# Side-chain changes in a minibinder against CspD

The target was cold shock-like protein CspD, a member of a family known for binding single-stranded nucleic acids. The site lay on a face of β-strands rich in aromatic side chains, bordered by loops and several lysines.

Target sequence: MQTGIVKWFNNAKGFGFILPEGGGADIFAHYSSIDMGGYKTLKAGQAVSYETVNGPKGLHATNIHATDASSDGESTEVTDAATENQLTAD

Starting binder, a helical design of 68 residues: SEEYALKLEAMREFLRDAKREGLEIYPDAKREYDILFSLVASGASSSEIEAASKRAIAIVGRAIEELQ

Co-folded model of the target and the binder:
Amino acid sequence: MQTGIVKWFNNAKGFGFILPEGGGADIFAHYSSIDMGGYKTLKAGQAVSYETVNGPKGLHATNIHATDASSDGESTEVTDAATENQLTAD
Amino acid sequence: SEEYALKLEAMREFLRDAKREGLEIYPDAKREYDILFSLVASGASSSEIEAASKRAIAIVGRAIEELQ
Repeated sequence: MQTGIVKWFNNAKGFGFILPEGGGADIFAHYSSIDMGGYKTLKAGQAVSYETVNGPKGLHATNIHATDASSDGESTEVTDAATENQLTAD
Repeated sequence: SEEYALKLEAMREFLRDAKREGLEIYPDAKREYDILFSLVASGASSSEIEAASKRAIAIVGRAIEELQ
């Protein structure tokens, strides 16, 4: 498990990049790899935890979770929506 | 190598949008993309490709933040 800050996320295309906390190469992040209930999106400056996977097209992030509670505490009051989401059953 | 395929694809999709929207940063982003692509295609060192990748991704990020 690694931590980093979302460098940017293109909402229209559903992808962006994470800047690892320890430095190094930016990590590709796809919408489908966001492991949060409700809104599966990221924004620049968002703190996240994630894992890296070396896929067929290169290194990318998986199991992306927001670790910054201040930005999700007011707009993410959707605890019920998370129960329908078995996408994290892996 | 194929290690950078996701980054190159991301840049290509952004360049398409930036050109369509007439963004001022399109020429700079295109230049950085061409550098990154050339380094990857020629098999440059990991440090050269990584540096070019960070520059290209940073330029895209500035434009994305303005659009969003």

Nothing was measured in a lab: every structure was predicted, and each effect was judged from the computed interface. Each mutant was built on and compared with the reference, meaning the best design up to that point.

## Glu50 to Met

Changing Glu50 to Met in the binder's third helix was predicted to diminish binding. A negative charge gave way to a flexible, nonpolar side chain. Neither this mutant nor the starting design could be placed reliably on the target, so no contact explained the result.

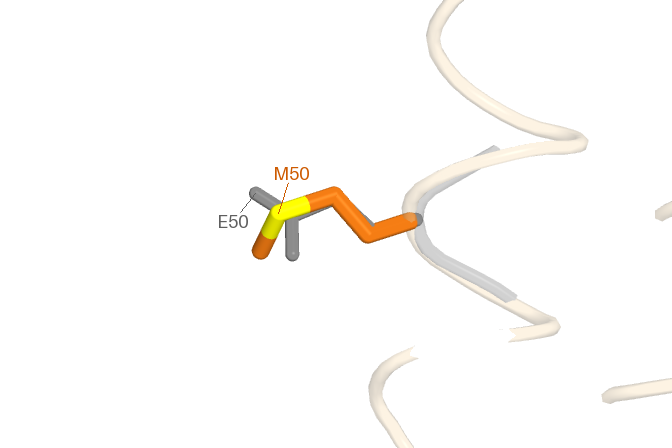
Glu50 to Met, with the old binder laid onto the new pose, the old side chain gray and the new one orange; target residues, blue in other close-ups, were too distant to draw. Dashes in these pictures mark polar contacts in a single prediction; the text goes by what most predictions agree on, which may be fewer bonds.

## Glu50 to Ala

Alanine at the same binder position was predicted to destabilize the complex. It removed the charge along with most of the side chain, and the binder's placement remained uncertain. Glu50 was retained.

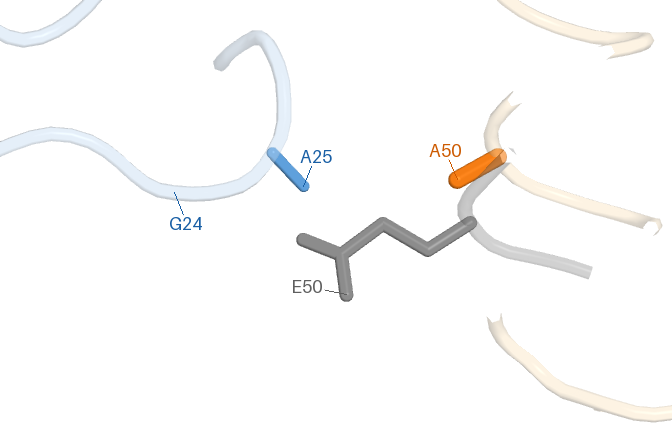
Glu50 to Ala, beside target Gly24 and Ala25.

## Tyr4 to Glu and Glu65 to Phe

Together, Tyr4 to Glu and Glu65 to Phe diminished predicted binding. The binder traded a ring for an acid in its opening loop and made the opposite trade in helix 3. Without a dependable pose, neither change could be singled out, and both were dropped.

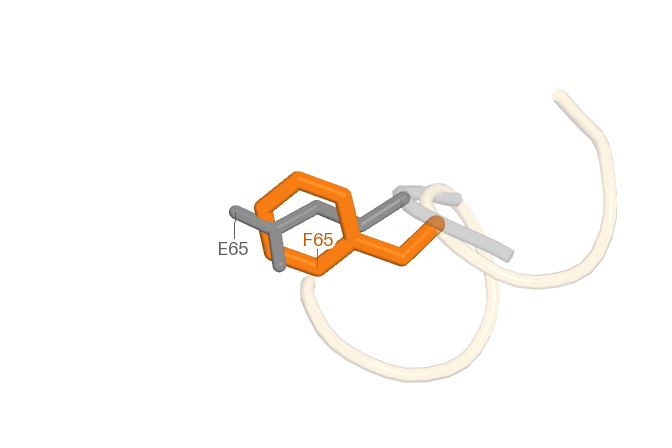
Glu65 to Phe, with the old binder laid onto the new pose and no target residue near enough to draw.

## Lys7 to Arg

Lys7 to Arg, in the binder's first helix, was predicted to destabilize the complex. Arginine kept the positive charge but spread it over a broader, flatter group. The docking was too uncertain to show why that mattered, and lysine stayed.

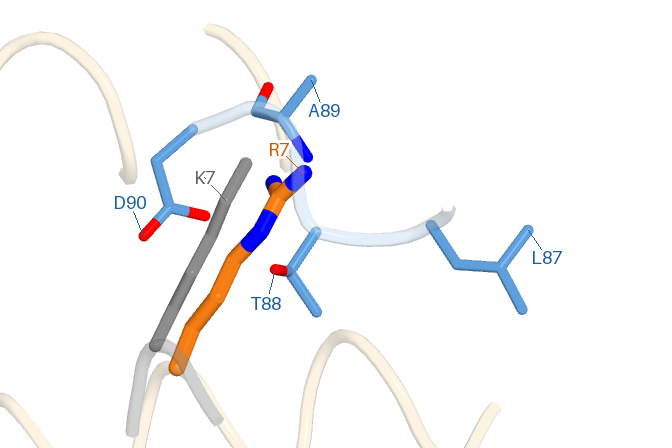
Binder Lys7 to Arg near target Leu87, Thr88, Ala89 and Asp90, with the old binder laid onto the new pose.

## Ile57 to Val

Shortening binder Ile57 to Val was predicted to diminish binding. This helix 3 residue remained branched and hydrophobic but lost one carbon. No trustworthy pose tied that loss to a contact, and the starting design remained the reference.

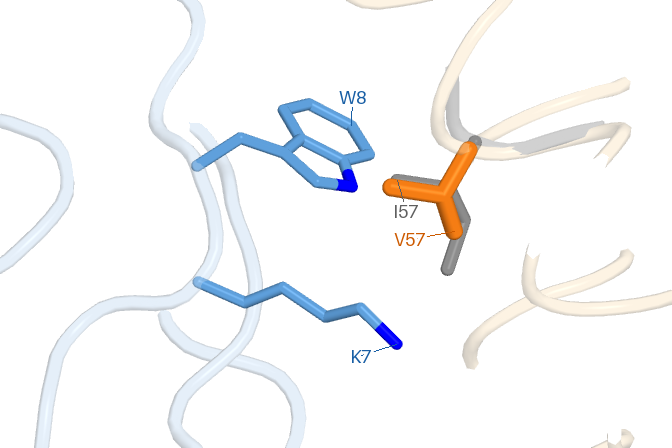
Ile57 to Val near target Lys7 and Trp8, with the old binder superimposed on the new pose.

## Leu6 to Ala

The modelled complex was destabilized when binder Leu6 was changed to Ala. Alanine suited a helical position but offered much less nonpolar surface. Whether helix 1 needed that surface could not be read from these unreliable poses, and leucine was kept.

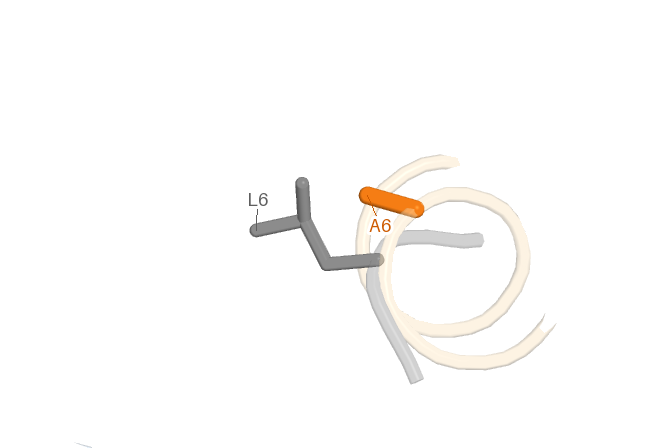
Leu6 to Ala, with the old binder laid onto the new pose and no target residue within drawing range.

## Gly61 to Met

Gly61 to Met, in the binder's third helix, was predicted to diminish binding. Methionine's generally greater helix propensity was evidently not enough to help. The binder still had no settled position, which left the cause open and the reference unchanged.

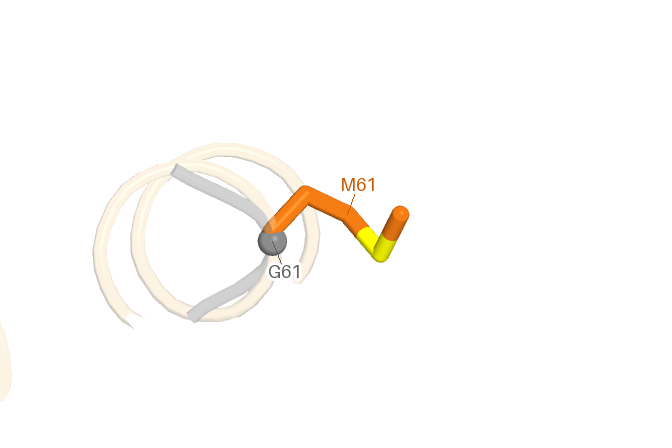
Gly61 to Met, with the old binder superimposed on the new pose and no target residue close enough to show.

## Lys7 to Trp

Changing binder Lys7 to Trp was predicted to destabilize the complex. A large ring might have seemed a natural partner for an aromatic site, but it produced no reliable docking. Lysine had now outranked both a charged and an aromatic replacement, and it remained in place.

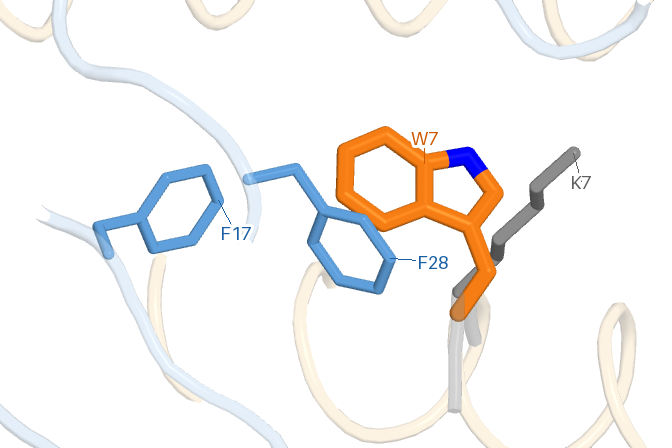
Binder Lys7 to Trp near target Phe17 and Phe28, with the old binder laid onto the new pose.

## Phe14 to Ile

Phe14 to Ile, in the binder's first helix, was predicted to boost binding. For the first time the binder took a well-defined position, with Ile14 resting against target Asn10, Lys13 and Phe15.

As the only change, isoleucine earned the credit. A smaller hydrophobic side chain may have fitted where the rigid phenyl ring could not, although the old residue had no dependable contacts for comparison. This mutant became the reference.

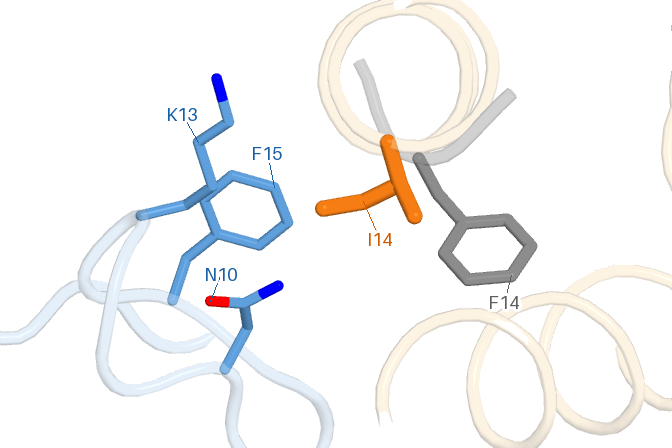
Phe14 to Ile, with target Asn10, Lys13 and Phe15.

## Asp17 to Pro, Val40 to Ile and Glu50 to Ala

The mutant combining Asp17 to Pro, Val40 to Ile and Glu50 to Ala was predicted to destabilize the complex. Binder Asp17, in helix 1, had formed a salt bridge with target Lys13. Binder Glu50 had lain against target Gly24 and Ala25 and hydrogen-bonded to the latter's backbone. Neither replacement kept a lasting contact, and position 40 in helix 2 had none before or after.

Elsewhere, binder Glu13 gained packing against target Phe15, and binder Lys54 was no longer close to the like charge of target Lys7. The losses apparently outweighed these gains, and proline, lacking a backbone amide hydrogen, may also have disturbed its helix. None of the changes was kept.

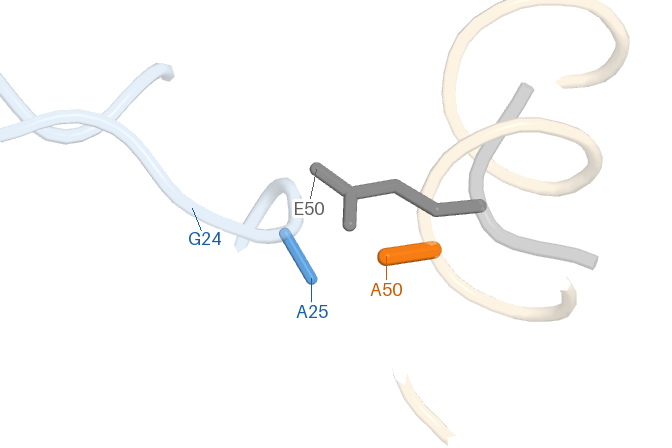
Glu50 to Ala, shown with target Gly24 and Ala25.

## Glu2 to Asn and Ala58 to Asp

Pairing Glu2 to Asn with Ala58 to Asp was predicted to stabilize the complex. Binder residue 2, in the opening loop, only grazed target Pro56, Lys57 and Gly58 in either form. In helix 3, Ala58 had made no persistent contact, whereas Asp58 formed a salt bridge with target Lys7, though it also sat near the negative charge of target Asp26.

Binder Ala5 gained a backbone hydrogen bond with target Lys57, while binder Ile57 lost its packing against target Lys7. The new salt bridge was a plausible source of the benefit, but no mutant isolated it. Both changes entered the reference.

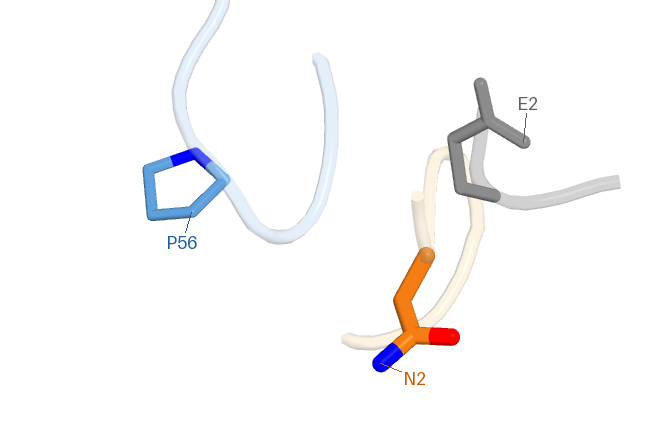
Glu2 to Asn, beside target Pro56.

## Ala5 to Glu, Glu50 to Ile and Glu66 to Gln

Predicted binding was boosted by the combination of Ala5 to Glu, Glu50 to Ile and Glu66 to Gln. In helix 1, binder Glu5 kept alanine's packing and backbone hydrogen bond with target Lys57. In helix 3, Ile50 lay against target Ala25 as glutamate had, and residue 66 made no consistent target contact in either form.

The contacts therefore did not explain the gain. Glu5 may have complemented the nearby lysine's charge, or isoleucine may have fitted well against the small target alanine. Nonpolar character alone was a poor explanation, since methionine and alanine at position 50 had fared worse in the starting design. All three changes were carried forward.

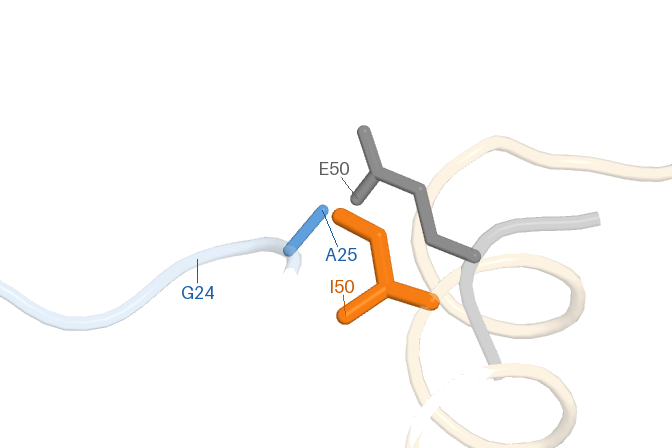
Glu50 to Ile, with target Gly24 and Ala25.

## Glu3 to Gln and Tyr4 to Arg

Glu3 to Gln with Tyr4 to Arg was predicted to diminish binding sharply. In the reference, these binder loop residues only brushed the target, Glu3 at Lys57, Gly58 and Leu59, and Tyr4 at Ala25 and Lys57. The mutant could no longer be placed reliably.

Such light contacts did little to explain so large an effect. One possibility was that a more positive loop was unwelcome beside target Lys57. The reference stood.

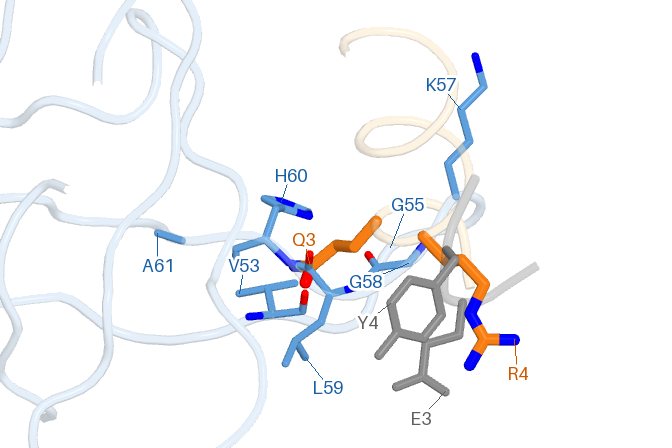
Glu3 to Gln and Tyr4 to Arg, laid onto the earlier design's pose near target residues including Lys57, Gly58 and Leu59.

## Glu5 to Leu and Leu6 to Lys

Changing Glu5 to Leu and Leu6 to Lys greatly destabilized the modelled complex. Binder Leu6 had nestled against target Phe28, Lys57 and His60, and Glu5 had also leaned on that lysine. Both had made backbone hydrogen bonds with it. Afterwards, no dependable pose remained.

Lys6 would have brought a positive charge to a partly aromatic patch beside another lysine, just as the neighboring acid was removed. That mismatch was a reasonable suspect, although the two changes were not separated. Both were discarded.

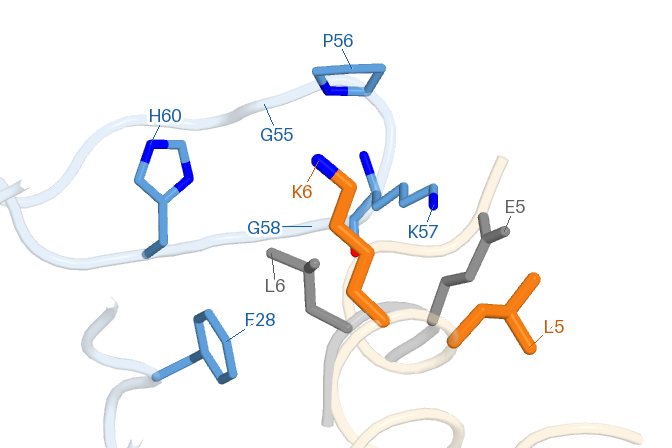
Glu5 to Leu and Leu6 to Lys, laid onto the earlier design's pose near target residues including Phe28, Lys57 and His60.

## Lys7 to Glu, Glu9 to Leu and Ala10 to Met

Lys7 to Glu, Glu9 to Leu and Ala10 to Met, all in binder helix 1, were together predicted to diminish binding severely. Glu7 still touched target Phe17 but lost lysine's hydrogen bond to the backbone of target Asp26, a bond that a carboxylate could not donate. Leu9 gave up both the salt bridge and the packing with target Lys57, and binder Glu5 lost its hold on that residue too.

Met10 met target Phe15 and Phe28 as alanine had, though its bulk may have displaced the helix. The lost polar contacts probably contributed to the decline, and the mutant was set aside.

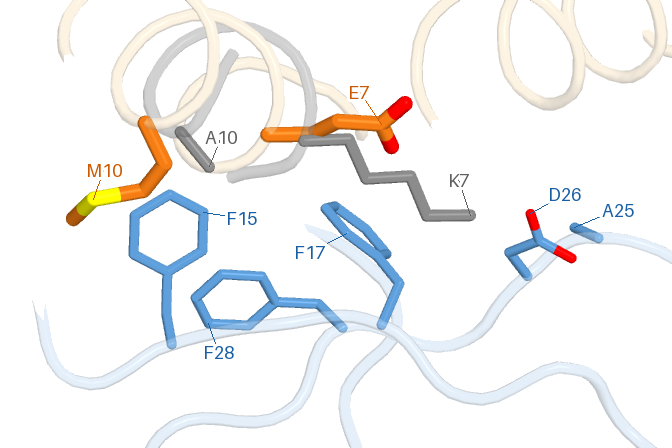
Binder Lys7 to Glu and Ala10 to Met, with target Phe15, Phe17, Ala25, Asp26 and Phe28.

## Lys7 to Val, Ile14 to Leu and Ile57 to Tyr

The complex was predicted to be strongly destabilized by Lys7 to Val, Ile14 to Leu and Ile57 to Tyr. In the reference, binder Lys7 had contacted target Phe17 and the Asp26 backbone, and Ile14 had rested on target Lys13 and Phe15. Binder Ile57 had fitted against target Trp8, Phe17 and Asp26, with its backbone hydrogen-bonded to the tryptophan.

The mutant had no reliable placement. Valine's side chain could not replace lysine's hydrogen bond, leucine branched differently, and tyrosine may have crowded the target's rings. Any of these could have mattered, and none of the changes was adopted.

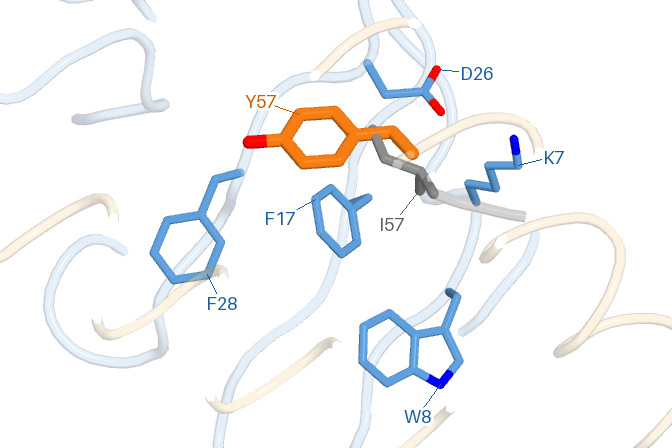
Ile57 to Tyr, with target Lys7, Trp8, Phe17, Asp26 and Phe28.

## Ile64 to Asn

Ile64 to Asn, late in binder helix 3, was predicted to boost binding. Isoleucine had touched only target Trp8. Asparagine preserved that contact while adding packing and a hydrogen bond with target Asn10, which suggested that an amide suited this polar rim of the aromatic patch.

Contacts also shifted along helix 1. Binder Glu13 gained a salt bridge with target Lys13, and Ile14 gained packing against target Trp8 and Asn10. Binder Glu9 stopped packing against target Lys57 but kept its salt bridge. The change was retained.

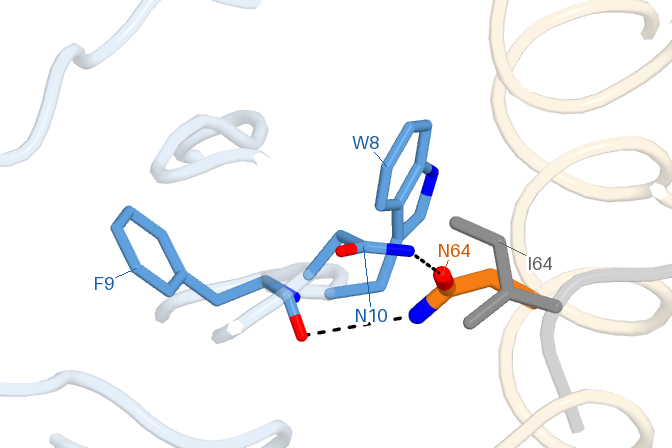
Ile64 to Asn, with target Trp8, Phe9 and Asn10.

## The resulting design and the target's preferences

The mutant carrying Asn64 was the best overall, with a confidently modelled interface and far better predicted binding than the start. It combined Glu2 to Asn, Ala5 to Glu, Phe14 to Ile, Glu50 to Ile, Ala58 to Asp, Ile64 to Asn and Glu66 to Gln.

Final sequence: SNEYELKLEAMREILRDAKREGLEIYPDAKREYDILFSLVASGASSSEIIAASKRAIDIVGRANEQLQ

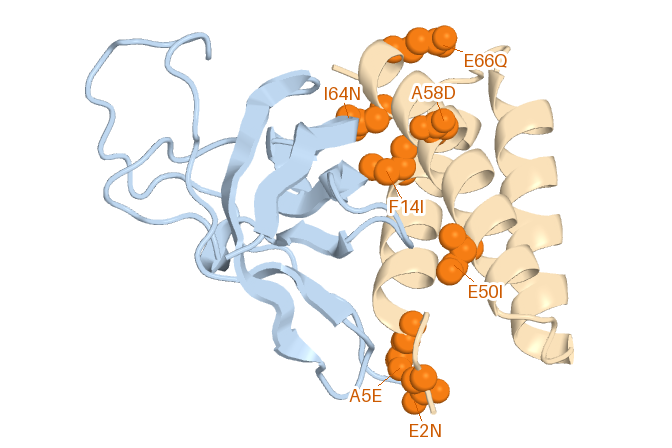
The whole final complex, with the target pale blue, the binder pale orange and the side chains that differed from the start as orange spheres.

The predictions favored compact, nonpolar side chains from helices 1 and 3 against the target's rings. Binder Leu6 covered target Phe28 and His60, Ala10 sat over target Phe15, Phe17 and Phe28, and Ile57 met target Trp8 and Phe17. Binder Ile14, against target Trp8 and Phe15, was favored over phenylalanine in a direct comparison. Farther out, binder Ile50 rested on target Ala25.

Around this center, the favored design matched the target's polar groups. Binder Glu9 paired with target Lys57, Glu13 and Asp17 with target Lys13, and Asp58 with target Lys7. The binder's own Lys7 and Lys54 engaged the backbone and the charge of target Asp26, respectively, while the amide of binder Asn64 reached target Asn10.

The predictions disfavored replacing binder Leu6, Lys7 or Ile57 with any residue tried. Evidence from combined changes, and thus less certain, also argued against removing the acids at binder positions 9 and 17, enlarging Ala10, or adding positive charge near target Lys57.